# Substitutions in an antibody Fv against a bacterial putative DNA-binding protein

A lone histidine, set between two arginines on a helix, is the only aromatic residue in the site this antibody Fv is designed to bind. The target is a putative DNA-binding protein from Pseudomonadota, and the site spans several helices and their adjoining loops.

Target sequence: MSTAFESIKRGLQEAIEHAEGHSPPGTRIHRPRPVDVKALRAKVGMTQEQFAARFGFSTATLRHWERGDRTPHGPALVLLNVIERNPTAVIEALSA

Starting design: VH: EVTLKESGPALVKPTQTLTLTCTFSGFSLTSSAVEVGWIRQPPGKALEWLANIDSDDDKDYNPSLKNRLTISKDTSKNQVVLTMTNMDPVDTATYYCARIYDDYADVWGQGTMVTVSS VL: DIQMTQSPSSLSASVGDRVTITCLASEDILTLLAWYQQKPGKAPKLLIYAASKLQSGVPSRFSGSGSGTDYTLTISSLQPEDFATYYCQQVYKLPITFGGGTKVEIK

Numbering is sequential along each chain. Antibody residues are marked heavy or light, and unmarked residues belong to the target. All structures described here are computational predictions, and each effect is calculated from the modelled interface rather than measured.

## 1. Heavy A33H

Heavy A33H, in CDR-H1, is predicted to be damaging relative to the starting design. The alanine rests its methyl group against E49, whereas the histidine mutant cannot be placed reliably on the target. The larger ring may not fit the available space, although there are no dependable new contacts to confirm this. Alanine is retained.

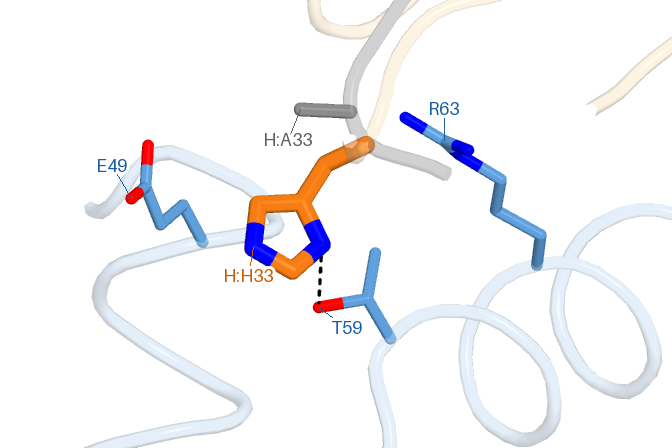
Heavy A33H is shown with the old side chain in gray, the new one in orange, and target residues E49, T59 and R63 in blue. Only one of the repeated predictions is pictured each time, with dashes for its possible hydrogen bonds; only those that persist from model to model count as bonds in the text.

## 2. Light L32V

The CDR-L1 substitution light L32V is computed to be strongly unfavorable. Leucine lies against K38 and A42, one helical turn apart, and with valine the modelled binding arrangement becomes uncertain. Valine is also hydrophobic, but it is shorter and branches closer to the backbone, so it probably cannot reach across this patch. The starting design remains the best design so far.

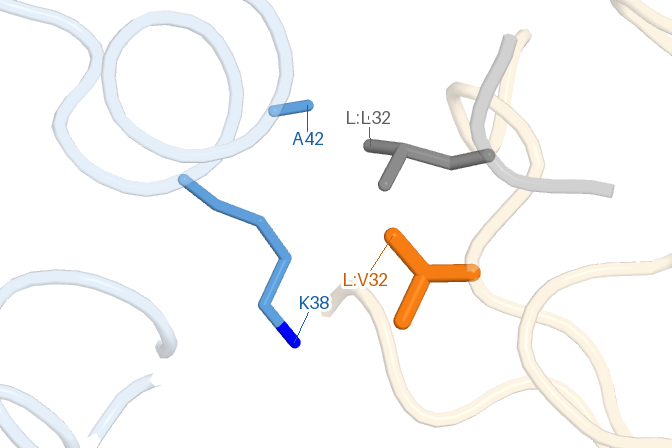
Light L32V is shown beside target residues K38 and A42.

## 3. Heavy Y101Q

In CDR-H3, heavy Y101Q is predicted to be tolerated, with no clear gain or loss. Tyrosine lies against E49 and hydrogen bonds to it, while glutamine makes no persistent contact with the target. Those interactions therefore appear to contribute little, perhaps because water can satisfy the glutamate equally well. The substitution is not carried forward.

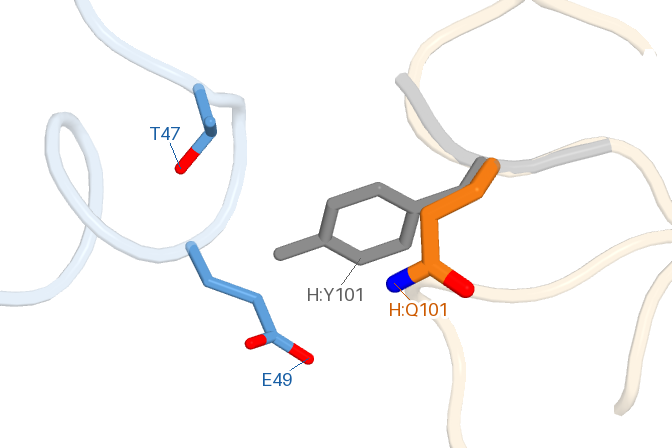
Heavy Y101Q appears with target residues T47 and E49.

## 4. Light L30H

Light L30H, in CDR-L1, is predicted to be highly advantageous. Leucine and histidine both sit against A39, so the contacts do not explain the size of the gain. One possibility is that a flat, partly polar ring suits the surroundings, which include the acidic D36, better than an aliphatic side chain does. This mutant becomes the best design so far.

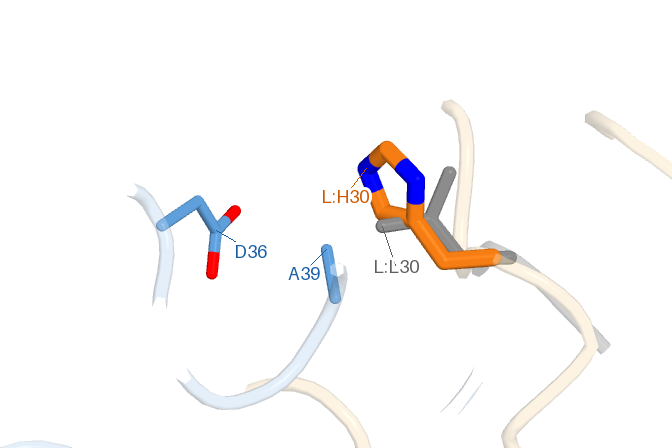
Light L30H is drawn with target residues D36 and A39.

## 5. Heavy S32I

Added to the design carrying light H30, heavy S32I is computed to be neutral. This CDR-H1 serine touches T59 and hydrogen bonds to R63 through its backbone. Isoleucine preserves both interactions and extends to A60, but the extra nonpolar contact brings no evident benefit, and serine stays.

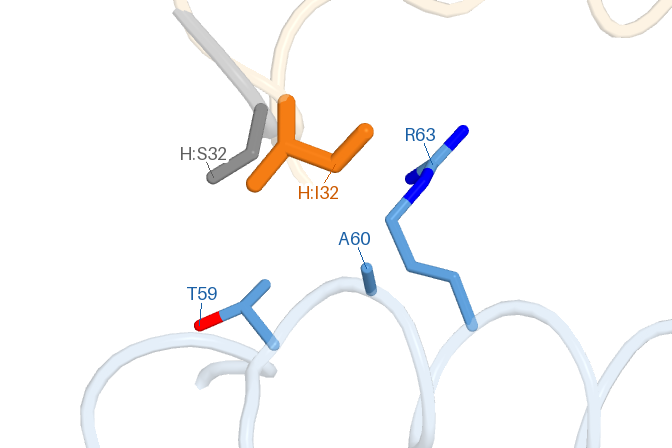
Heavy S32I is shown with target residues T59, A60 and R63.

## 6. Heavy S32T

Heavy S32T is predicted to be tolerated, ranking level with the best design so far. Threonine keeps the contact with T59 but lacks the backbone hydrogen bond to R63, which suggests that the interface depends little on that bond. The substitution is not adopted.

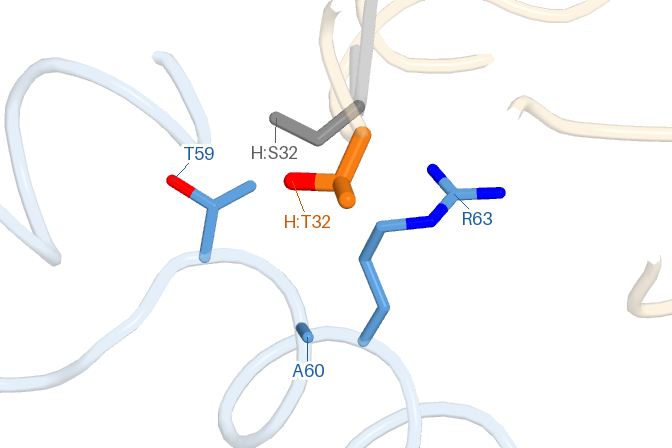
Heavy S32T is drawn beside target residues T59, A60 and R63.

## 7. Heavy S32M

The computed effect of heavy S32M is negligible. The long, flexible methionine retains serine's contact with T59 and the backbone bond to R63, and it also reaches A60. As with isoleucine, covering more of this helix gives no advantage, so serine is kept.

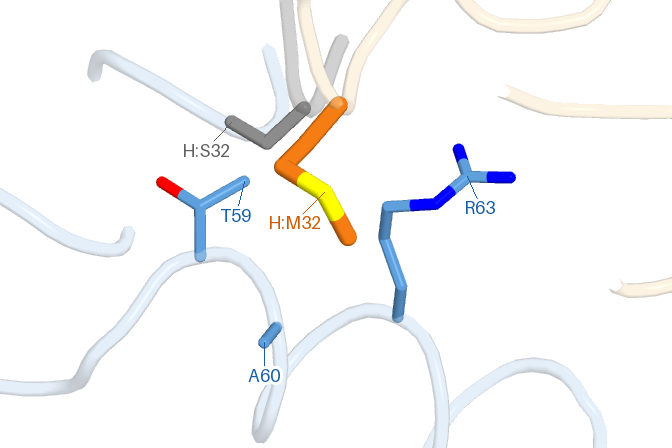
Heavy S32M appears alongside target residues T59, A60 and R63.

## 8. Heavy D102T

Heavy D102T, in CDR-H3, is predicted to be severely damaging. Aspartate forms a salt bridge with R41, accepts a hydrogen bond from the backbone of Q48 and lies against T47. Threonine retains only the T47 contact. Elsewhere, heavy Y101 loses its hydrogen bond to E49, heavy S31 gains one, and heavy D54 settles against R63.

These rearrangements do not compensate. The likely reason is that one carboxylate secures both a charged side chain and the target backbone, a double role that a neutral hydroxyl cannot fill. Aspartate is retained.

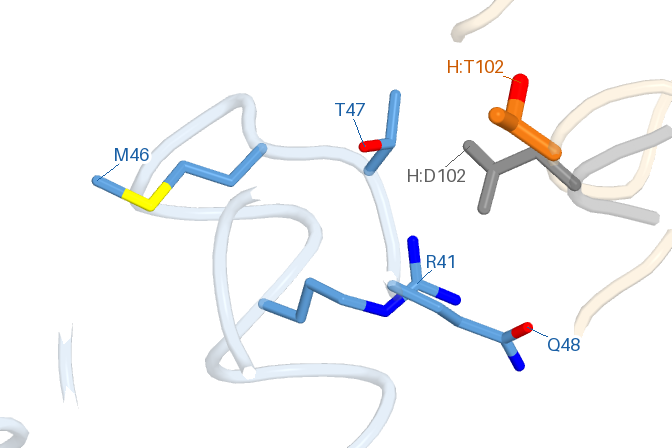
Heavy D102T is shown with target residues R41, M46, T47 and Q48.

## 9. Heavy K59E

The charge reversal heavy K59E, in CDR-H2, is predicted to be tolerated without benefit. Lysine and glutamate each only graze R67. An acid might be expected to complement that arginine, but this position seems too peripheral for its charge to matter. The best design so far is unchanged.

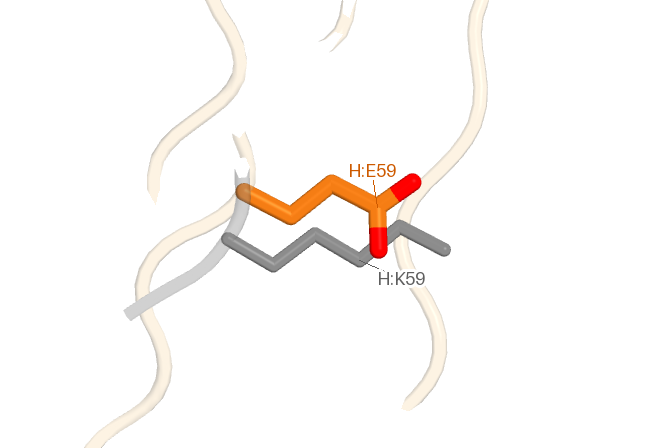
Heavy K59E is shown alone, with no target residue near enough to be drawn.

## 10. Heavy D60Y

Heavy D60Y, also in CDR-H2, is computed to be favorable. Aspartate forms a salt bridge with R67, whereas tyrosine lies against that arginine and hydrogen bonds to H64, the site's histidine. Other contacts shift as well: heavy D103 gains a salt bridge with R67 and a hydrogen bond to Q48, light L94 comes against R67, and light K53 loses its hydrogen bond to the G45 backbone.

R67 thus acquires a different acidic partner and more nonpolar cover, which together with the bond to H64 plausibly accounts for the gain. Heavy Y60 joins light H30 in the best design so far.

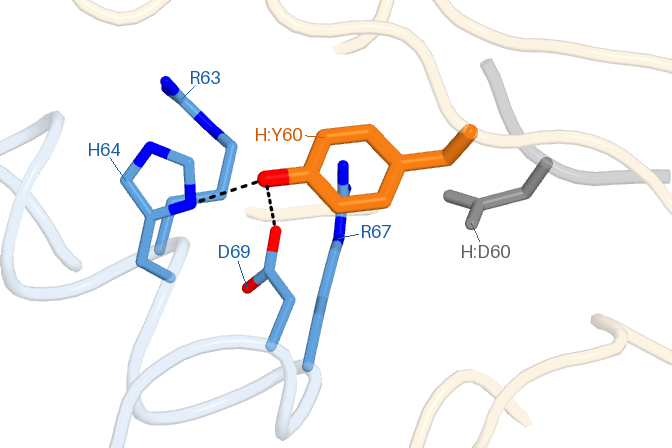
Heavy D60Y is drawn with target residues R63, H64, R67 and D69.

## 11. Light I96F

In CDR-L3, light I96F is predicted to be advantageous. Isoleucine has no lasting contact with the target, and phenylalanine just brushes K38 and R67. Meanwhile, heavy D103 loses its salt bridge with R41. These contacts do not readily explain the improvement, though the larger ring may fill space beneath the two basic side chains or support neighboring antibody loops. The substitution is carried forward with light H30 and heavy Y60.

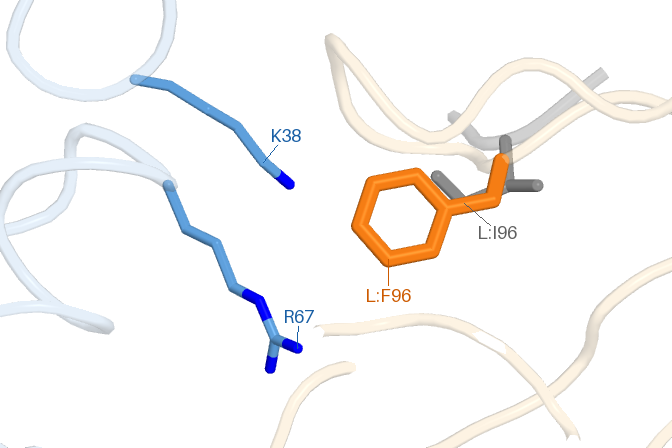
Light I96F appears with target residues K38 and R67.

## 12. Heavy S32A

Heavy S32A is computed to be neither favorable nor unfavorable. In the best design so far, serine contributes only its backbone hydrogen bond to R63. Alanine preserves this bond, which needs no side-chain atom, and also touches T59. The hydroxyl appears dispensable, but removing it gains nothing, and serine remains.

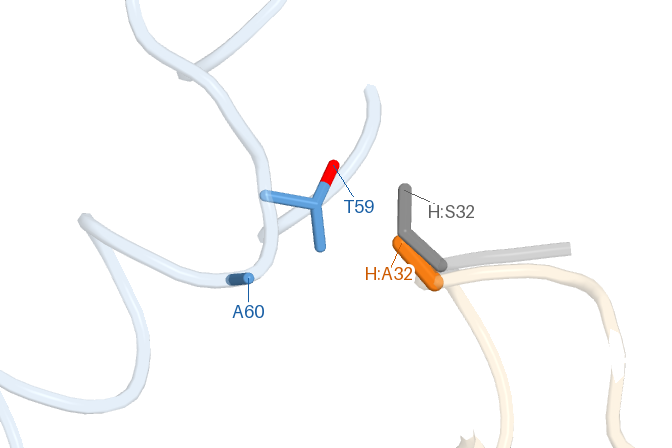
Heavy S32A is shown beside target residues T59 and A60.

## 13. Heavy D54T

The CDR-H2 substitution heavy D54T is predicted to be tolerated, leaving the ranking essentially unchanged. Aspartate's salt bridge with R63 gives way to simple packing by threonine, and heavy Y60 gains a hydrogen bond to D69. The new contacts may offset the loss, or the charge may be redundant because heavy E35 also pairs with R63 in the best design so far. The mutant is not taken further.

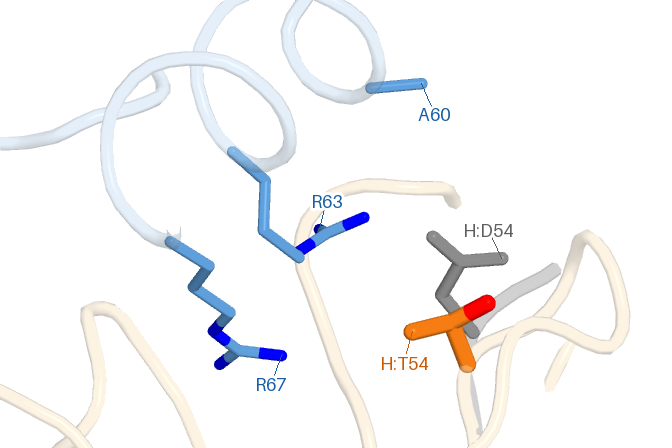
Heavy D54T is drawn with target residues A60, R63 and R67.

## 14. Heavy V34Y

Heavy V34Y, in CDR-H1, is computed to make little difference. Valine has only a marginal contact with R63, and tyrosine has no consistent contact with the target. The side chain probably points away from the interface, which would explain why the added bulk has so little effect there. Valine is kept.

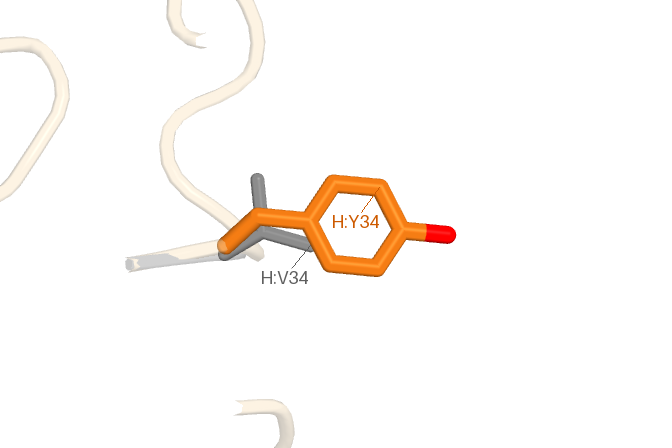
Heavy V34Y appears without target residues, as none lies close enough to be drawn.

## 15. Heavy D103E

Lengthening a CDR-H3 acid with heavy D103E is predicted to be neutral. Both residues form salt bridges with K38 and R67, hydrogen bond to Q48 and sit near the negative charge of E66. Glutamate adds packing against K38 and Q48, but the unchanged polar interactions presumably dominate. Aspartate stays.

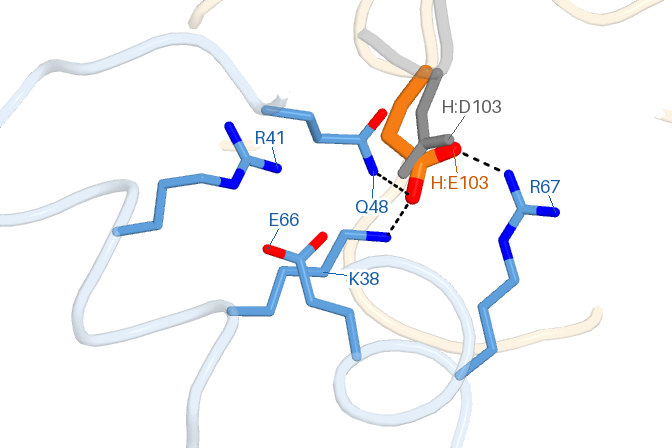
Heavy D103E is shown with target residues K38, R41, Q48, E66 and R67.

## The best design and what the target favors

The best design overall combines heavy D60Y with light L30H/I96F. It is computed to be far more favorable than the starting design, and its interface is predicted with confidence.

Final design: VH: EVTLKESGPALVKPTQTLTLTCTFSGFSLTSSAVEVGWIRQPPGKALEWLANIDSDDDKYYNPSLKNRLTISKDTSKNQVVLTMTNMDPVDTATYYCARIYDDYADVWGQGTMVTVSS VL: DIQMTQSPSSLSASVGDRVTITCLASEDIHTLLAWYQQKPGKAPKLLIYAASKLQSGVPSRFSGSGSGTDYTLTISSLQPEDFATYYCQQVYKLPFTFGGGTKVEIK

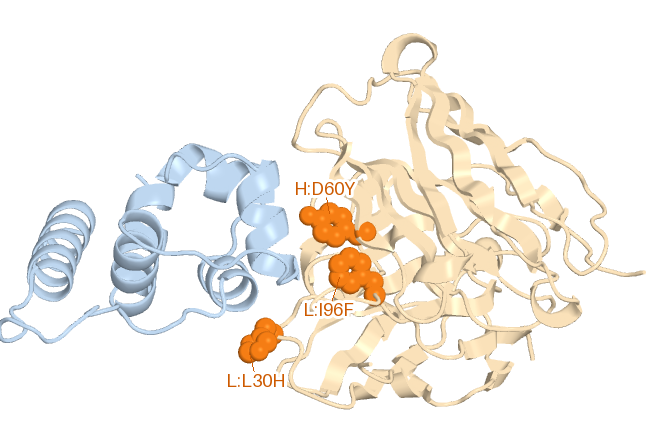
The whole final complex is shown with the target in pale blue, the antibody in pale orange and the side chains that differ from the start as orange spheres.

The predictions favor a binder that meets the target's basic residues with well-placed acids and covers the neighboring surface with nonpolar or aromatic side chains. The clearest charge requirement is heavy D102, which engages both R41 and the Q48 backbone. Heavy position 103 accepts either aspartate or glutamate between K38 and R67. Heavy E35 pairs with R63 and R67, and heavy D58 and light Y92 hydrogen bond to H64 and D36 respectively, although no mutant tests these three.

Around these charges, the models prefer leucine's reach at light 32 against K38 and A42, histidine at light 30 over A39, and a small residue at heavy 33 beside E49. Near R67 they favor aromatic rings: tyrosine at heavy 60, which also bonds to H64, and phenylalanine at light 96.

Heavy positions 32, 34, 54, 59 and 101 accept the substitutions examined without improving, so an added contact or a complementary charge does not by itself raise predicted affinity. The changes the predictions advise against are enlarging heavy A33 to histidine and, above all, shortening light L32 or removing the carboxylate of heavy D102.